# Mutations in a nanobody designed against ferredoxin

The target is a ferredoxin from Rhodospirillaceae.

Target sequence: MTDRAIYPADLATACTKKAGQKYQPSNGTEGWCFIEAWCVDCARDAAHRADPALGDGCAILATTMALRVDDEDYPIEWQFGPDGQPRCTAFTAEGMPERCHHTDDLFGGGS

Starting nanobody, numbered sequentially along the chain: DVQLQASGGGSVQAGGSLRLSCVASQNISHFPYLGWYRQVPGSQRERVALIVYHMTEYAGSVEGRFTISRDNAKNSIYLQMNNLKPEDSAVYYCRAVDNEPYWGQGTQVTVSS

Predicted structure:
């Protein structure tokens, strides 16, 4: 169980059958809970948090607000996890290189 | 109902440039999602450039070479394509979404080596 869970245990258990399926919050309150659990600590949105006028935000977050969940381009990164909890699979803690899987100095030194 | 008309495709040699245009039949300045996609026959469409709200995103294969933009006065979306490569050859489609998705008809881009 992660410290980012937003569903009560009953609801999470009921959603385990949806594991891997795209997740869209059912209402604005759930949406805000998810953003507070994941996006406010995520490196992908850090520049926007530091400078809302000039900093780039998370395109995944923006796209989930622009598209319906049944759109083929709705981000798969927002999905139900194996425990039935909504999660962002692209989450990157602040101070970590974004989607870095390379061993070169440019990415390895970005800590 | 919005209709999108894409144009500006053609044949060009590698290293060349093209500018695609997509004109909407009505005002789309409030649409939160605008994109350019491309498709090679037998493959799925690939998103190459996106404006979502105020942000732009590009596929890694075109970043630094392609620029998406909009001109709200002309109800138009553009794709400036520089330093074209043969692998950029495809049918290009524009897309605009405000709750409902709308697609333009394709415009062919052919890049010869």
């Amino acid at each position: 169980m992660t410290d980012r869970a937003i569903y009560p245990a009953d609801l999470a258990t009921a959603c385990t059958k949806k594991a891997g399926q795209k997740y869209q919050p059912s209402n604005g309150t759930e949406g805000w809970c998810f953003i507070e659990a994941w996006c406010v600590d995520c490196a992908r949105d850090a520049a926007h948090r530091a400078d809302p006028a000039l900093g780039d935000g998370c395109a995944i977050l923006a796209t989930t607000m622009a598209l319906r969940v049944d759109d083929e381009d709705y981000p798969i990164e927002w999905q139900f996890g194996p425990d039935g909890q909504p999660r962002c699979t692209a989450f990157t803690a602040e101070g970590m290189p974004e989607r870095c899987h390379h061993t070169d100095d440019l990415f390895g030194g970005g800590s | 109902d919005v209709q999108l008309q894409a144009s500006g495709g053609g044949s060009v040699q590698a290293g060349g440039s093209l500018r695609l245009s997509c004109v909407a039949s009505q005002n789309i300045s409030h649409f939160p999602y605008l994109g350019w996609y491309r498709q090679v026959p037998g493959s799925q469409r690939e998103r190459v450039a996106l404006i979502v709200y105020h942000m732009t995103e590009y596929a890694g294969s075109v970043e630094g070479r392609f620029t998406i933009s909009r001109d709200n006065a002309k109800n138009s979306i553009y794709l400036q394509m520089n330093n074209l490569k043969p692998e950029d050859s495809a049918v290009y489609y524009c897309r605009a979404v405000d709750n409902e998705p709308y697609w333009g008809q394709g415009t062919q881009v052919t890049v010869s080596s």

All structures and changes in binding reported here are predictions, not measurements.

## 1. Arg95→Pro

In the starting design, CDR3 residue Arg95 forms salt bridges with target Asp71 and Asp73. In this model, Arg95→Pro appears to leave the binder far worse at binding. The mutant has no reliable placement on the target, plausibly because proline removes the positive charge and constrains the backbone.

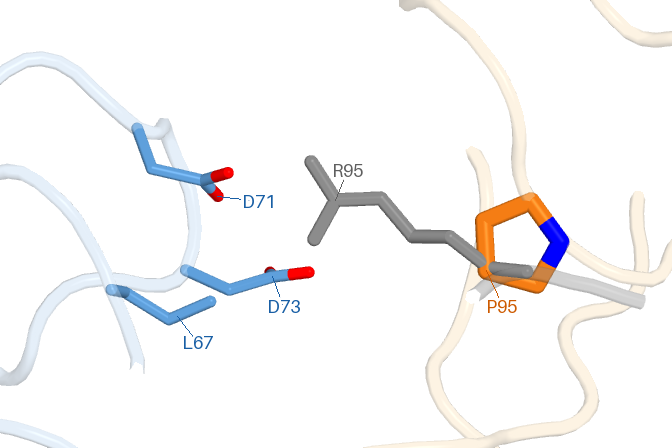
Arg95→Pro overlaid on the starting pose, with the old side chain gray, the new one orange, and target Leu67, Asp71 and Asp73 blue. The close-ups each come from a single predicted structure, whose polar contacts are dashed; the text counts only contacts that most of the models share.

## 2. Leu50→Phe, Tyr53→Glu, Glu57→Asp, Arg95→Gly

In CDR2, Leu50 grazes target Thr63, while Tyr53 and Glu57 rest against target Ala62 and Ala59, respectively. Binder Arg95 pairs with the two aspartates. The mutant is predicted to bind much more loosely than the running best, and its position is uncertain. Losing arginine and adding negative charge near an acidic surface may contribute, but no mutation is isolated.

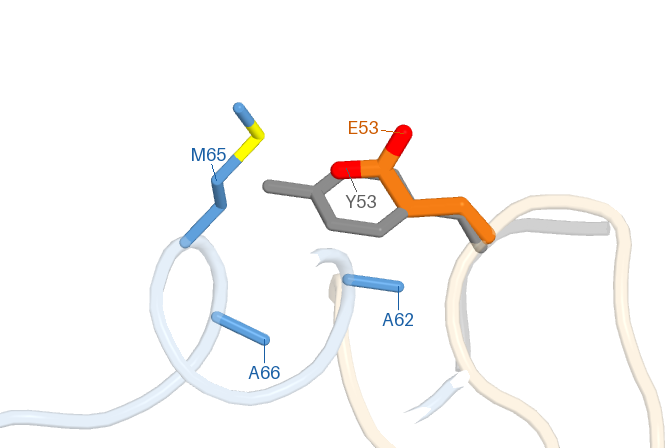
Tyr53→Glu overlaid on the starting pose near target Ala62, Met65 and Ala66.

## 3. Tyr58→Trp

CDR2 residue Tyr58 makes no consistent target contact. The computed affinity with Tyr58→Trp falls far below that of the running best. No dependable pose emerges, and the contacts do not explain the loss.

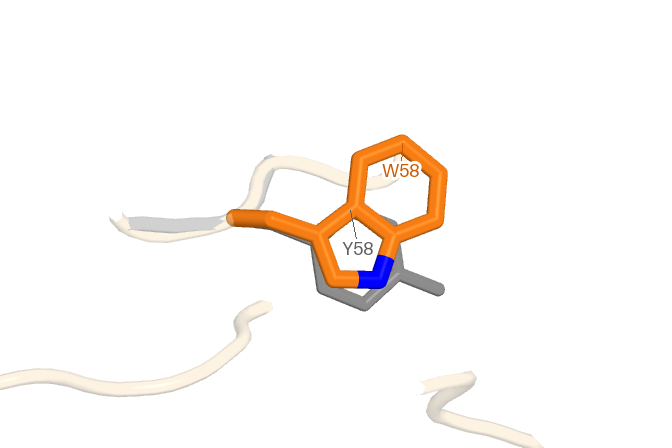
Tyr58→Trp overlaid on the starting pose, with no target residue close enough to draw.

## 4. Val52→Ser

CDR2 residue Val52 lies against Ala62 in a target helix. Val52→Ser is expected to impair binding severely. The new contacts are unresolved, but a small polar side chain probably covers the alanine methyl group poorly.

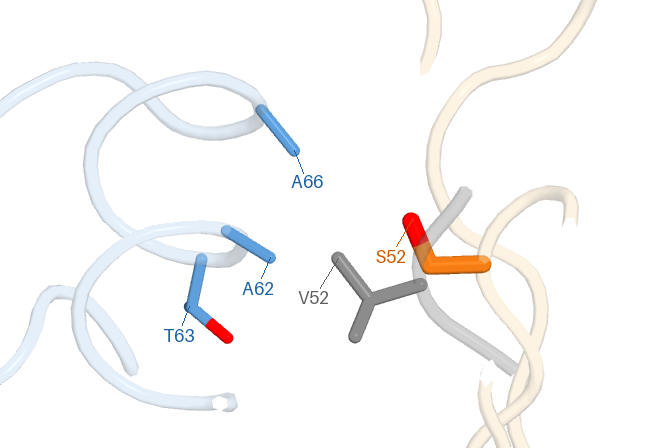
Val52→Ser overlaid on the starting pose near target Ala62, Thr63 and Ala66.

## 5. Val52→Met

The same valine beside target Ala62 becomes methionine. With this mutation, the modelled binder holds the target far less firmly and has no clear pose. Since serine also fares badly, the site may require both nonpolar character and a compact shape.

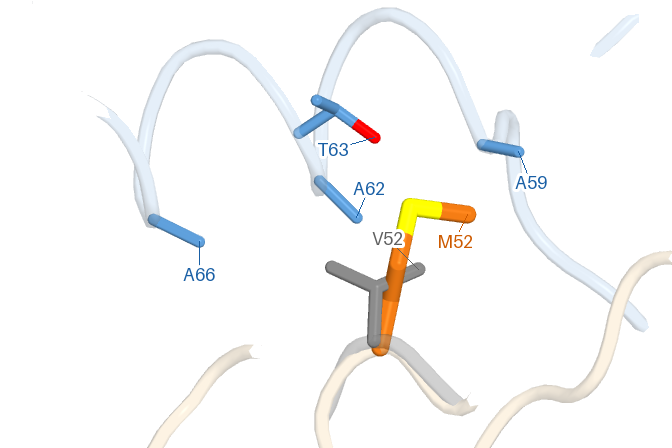
Val52→Met overlaid on the starting pose near target Ala59, Ala62, Thr63 and Ala66.

## 6. Met55→Leu, Arg95→Lys, Asn99→Tyr, Pro101→Arg

CDR2 residue Met55 contacts target Gly57 and Cys58. In CDR3, Arg95 makes its salt bridges, while Asn99 and Pro101 brush target Arg68 and Asp71, respectively. In this model, the combination appears to leave binding far worse. The mutant cannot be placed reliably. Lysine preserves the charge at position 95, but the accompanying mutations obscure whether it can replace arginine.

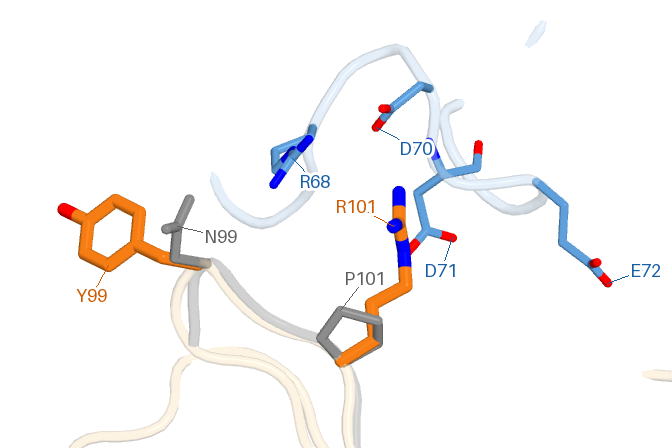
Asn99→Tyr and Pro101→Arg overlaid on the starting pose near target Arg68, Asp70, Asp71 and Glu72.

## 7. Tyr33→Phe

CDR1 residue Tyr33 lies across target Thr63, Ala66 and Leu67. The phenylalanine mutant is predicted to be a much looser binder than the running best. Its pose is undefined. Only the hydroxyl is removed, which suggests that this group matters, although the contacts do not show why.

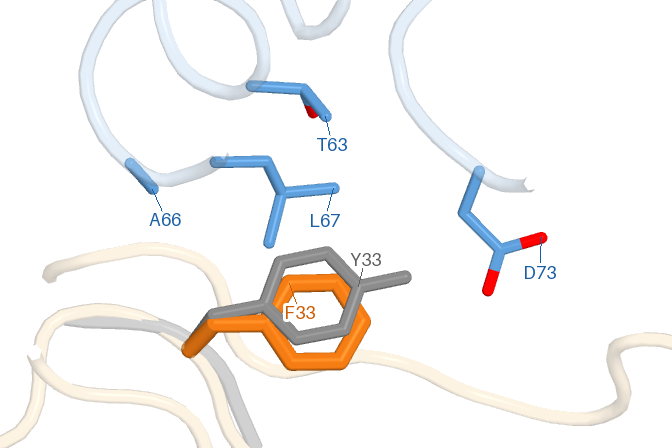
Tyr33→Phe overlaid on the starting pose near target Thr63, Ala66, Leu67 and Asp73.

## 8. Tyr33→Asn

Asparagine replaces the same tyrosine over target Thr63, Ala66 and Leu67. The predicted affinity trails that of the running best by a wide margin, and no convincing complex forms. Together with the phenylalanine result, this suggests that the site needs both the ring and its polar tip.

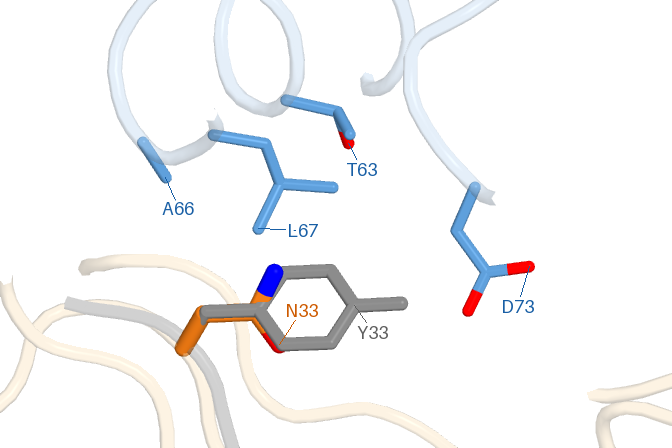
Tyr33→Asn overlaid on the starting pose near target Thr63, Ala66, Leu67 and Asp73.

## 9. Val97→Arg

CDR3 residue Val97 sits against target Leu67. Val97→Arg is expected to weaken binding greatly. The mutant's contacts are uncertain, but a long, charged side chain may fit poorly beside the leucine.

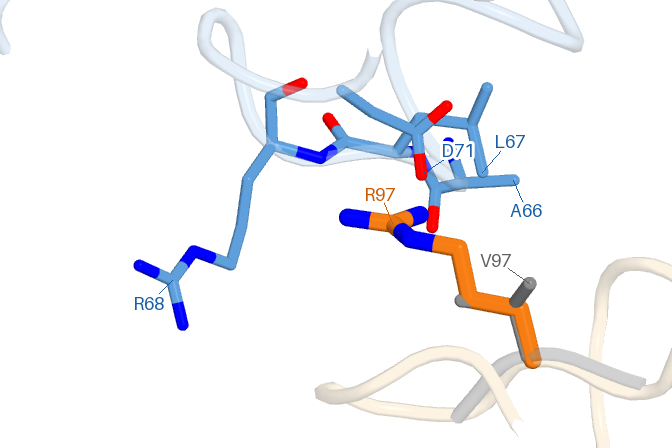
Val97→Arg overlaid on the starting pose near target Ala66, Leu67, Arg68 and Asp71.

## 10. Glu57→Arg

Binder Glu57 rests on target Ala59. With Glu57→Arg, the modelled binder holds the target more firmly, and this mutant becomes the running best.

Arg57 forms a salt bridge with target Asp56, hydrogen-bonds to the backbone of target Gly57, and lies against target Ala59 and Leu106. Binder Val52 also gains contact with target Thr63. The charge reversal probably turns repulsion from an acidic loop into attraction, while the longer side chain adds packing.

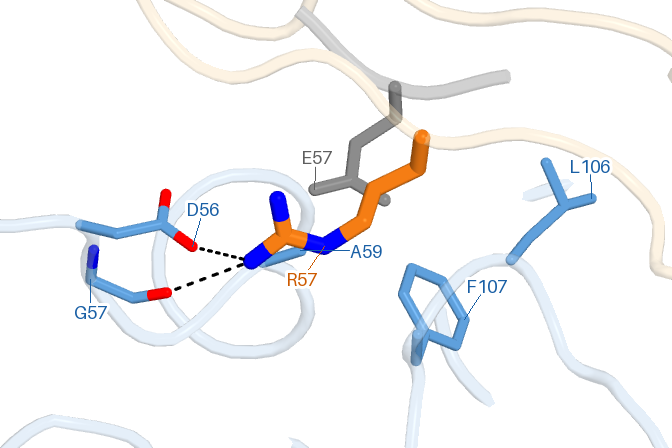
Glu57→Arg beside target Asp56, Gly57, Ala59, Leu106 and Phe107.

## 11. Val97→Thr

With Arg57 carried forward, threonine replaces binder Val97 against target Leu67. In this model, the mutation appears to make the binder far worse at binding. No trustworthy pose results. Threonine resembles valine in shape, so exchanging a methyl for a hydroxyl next to leucine may be the cost in this pose.

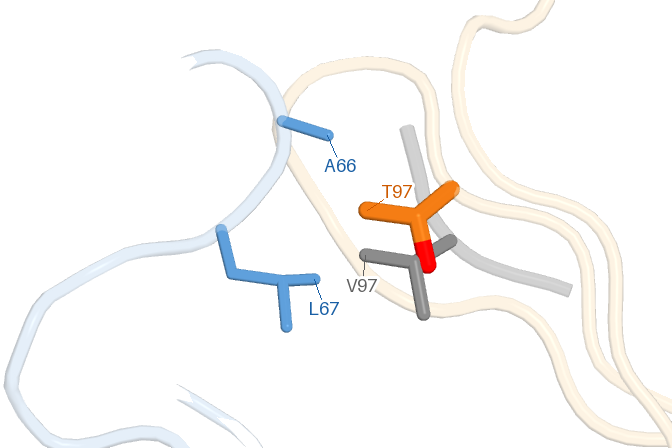
Val97→Thr beside target Ala66 and Leu67.

## 12. Tyr53→Leu, Val97→Ser, Asn99→Asp, Glu100→Asp

In the running best, Tyr53 covers target Ala62, Met65 and Ala66, and Val97 contacts target Leu67. Binder Asn99 grazes target Arg68, with which binder Glu100 forms a salt bridge. The mutant is predicted to bind more tightly than the running best, and all four mutations are carried forward.

Leu53 keeps only the Ala62 contact, and Ser97 scarcely reaches Leu67. Asp99 lies against Arg68 and makes a backbone-to-backbone hydrogen bond with target Ala66, while Asp100 preserves the salt bridge. The pose shifts: framework Arg47 gains a salt bridge with target Asp73 and a hydrogen bond to the backbone of target Leu106, and binder Leu50 meets target Phe107.

These gains may outweigh the lost packing. The shift could also explain why serine is tolerated at position 97 when threonine alone is not. No single mutation can be credited.

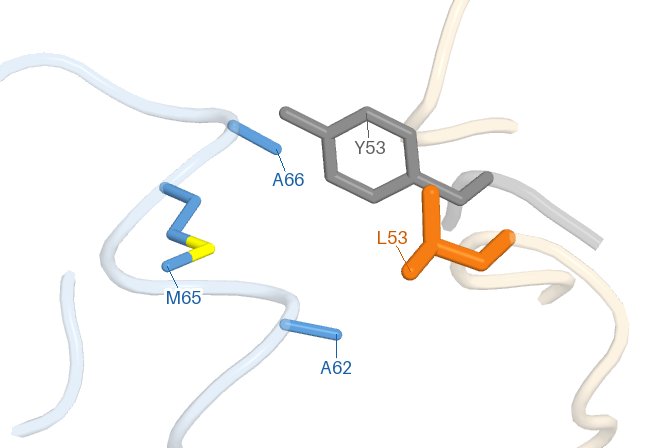
Tyr53→Leu beside target Ala62, Met65 and Ala66.

## 13. His54→Asn, Arg57→Glu, Asp98→Arg, Asp100→Glu

CDR2 residue His54 hydrogen-bonds to the backbone of target Gly55. Binder Arg57 now pairs with target Asp56 and Asp105 and bonds to the backbones of target Gly57 and His101. In CDR3, Asp98 brushes target Ala66 and Asp100 pairs with target Arg68.

The computed affinity of the mutant is far below that of the running best, and its placement is unreliable. Returning a negative charge to position 57, near two aspartates, is a plausible cause, although the other mutations may contribute.

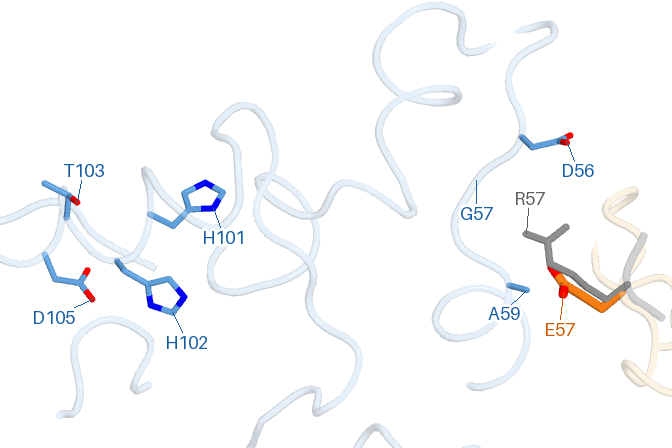
Arg57→Glu beside target Asp56, Gly57, His101 and Asp105.

## 14. Val52→Met, Met55→Val, Tyr58→Asn, Ser97→Ala

Binder Val52 contacts target Ala62, and Met55 stretches along target Asp56 to Ala59. Binder Tyr58 now shares a backbone hydrogen bond with target His102, while Ser97 grazes target Leu67. Together, the mutations are expected to impair binding severely. No clear pose emerges. Methionine at position 52 is already unfavorable alone in the starting design, and shortening residue 55 may remove further packing.

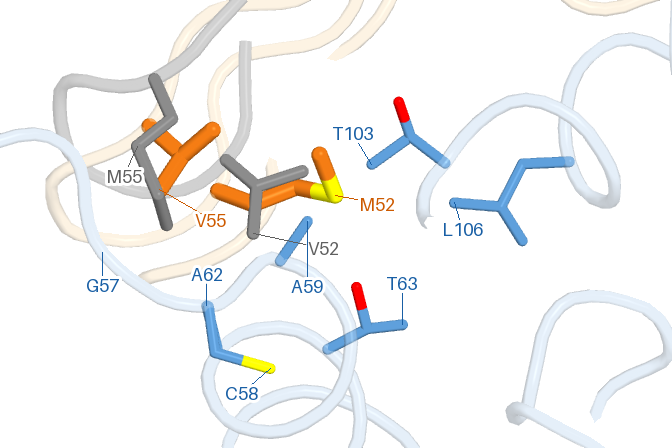
Met55→Val and Val52→Met beside target Gly57, Cys58, Ala59, Ala62 and Thr63.

## 15. His54→Trp, Met55→Gln, Arg95→Tyr, Asp99→Val

Binder His54 and Met55 engage target Gly55 to Ala59. Arg95 pairs with target Asp71 and Asp73, and Asp99 contacts target Ala66 and Arg68. With these mutations, the modelled binder holds the target far less firmly. Its contacts cannot be assigned. Losing the charge at position 95 is one likely factor, inseparable here from the other changes.

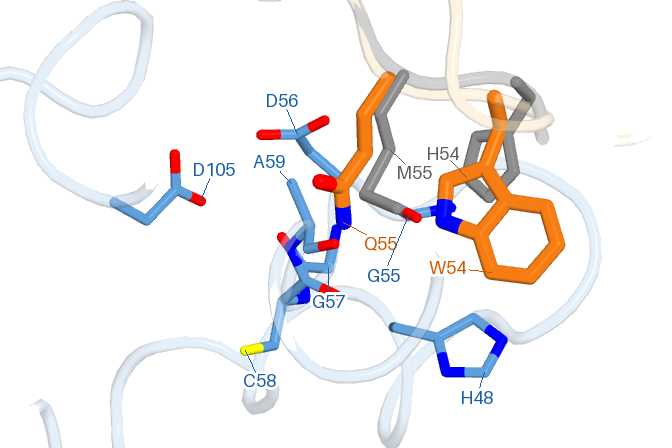
His54→Trp and Met55→Gln overlaid on the earlier pose near target His48, Gly55 to Ala59, and Asp105.

## 16. Val52→Ile, Arg57→Tyr, Tyr58→Asn, Pro101→Ile

Binder Val52 touches target Ala62, Arg57 bridges target Asp56 and Asp105, Tyr58 bonds to the backbone of target His102, and Pro101 grazes target Asp71. In this model, the mutant appears far worse at binding.

Ile52 contacts target Ala62 and Thr63, while Ile101 remains peripheral. Tyr57 retains contacts with target Gly57 and Ala59 but cannot form salt bridges, and Asn58 has no consistent contact. Binder Tyr33 exchanges target Thr63 for Ala66, and Leu53 gains target Met65. Binder Arg47 loses its salt bridge and His54 its hydrogen bond. The added packing probably cannot compensate for the lost polar network.

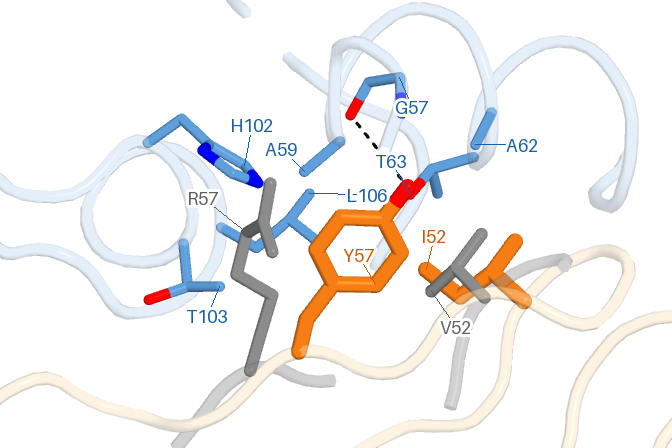
Arg57→Tyr and Val52→Ile beside target Gly57, Ala59, Ala62, Thr63 and His102.

## Final design and target preferences

The best design is mutant 12, which carries Tyr53→Leu, Glu57→Arg, Val97→Ser, Asn99→Asp and Glu100→Asp. It is predicted to bind far better than the starting design, with moderate confidence in the interface.

Final sequence: DVQLQASGGGSVQAGGSLRLSCVASQNISHFPYLGWYRQVPGSQRERVALIVLHMTRYAGSVEGRFTISRDNAKNSIYLQMNNLKPEDSAVYYCRASDDDPYWGQGTQVTVSS

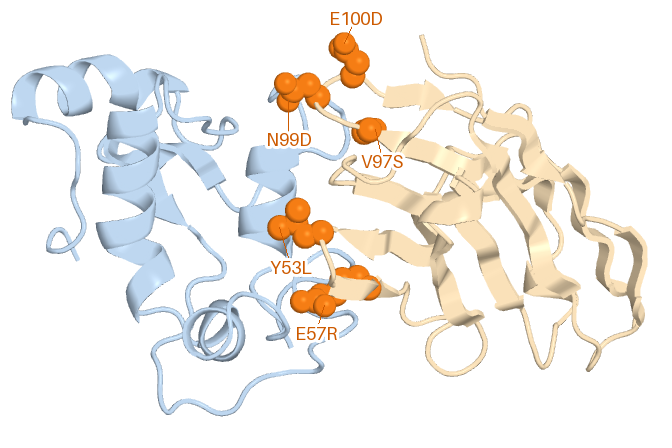
The final complex, with the target pale blue, the binder pale orange and the mutated side chains as orange spheres.

The predictions favor binder arginines facing the target's aspartates: Arg57 at Asp56 and Asp105, Arg95 at Asp71 and Asp73, and Arg47 at Asp73. An acidic residue at binder position 100 complements target Arg68. Against the target helix, they favor Tyr33 with its hydroxyl and a compact, nonpolar Val52, while binder His54 and Met55 follow the preceding target loop. Binder Leu53, Ser97, Asp99 and Asp100 are supported only as a set.

The predictions argue against removing the positive charge at binder positions 57 or 95, replacing Tyr33, or making residue 52 polar or long. They also disfavor tryptophan at position 58, and arginine or threonine as lone replacements for Val97.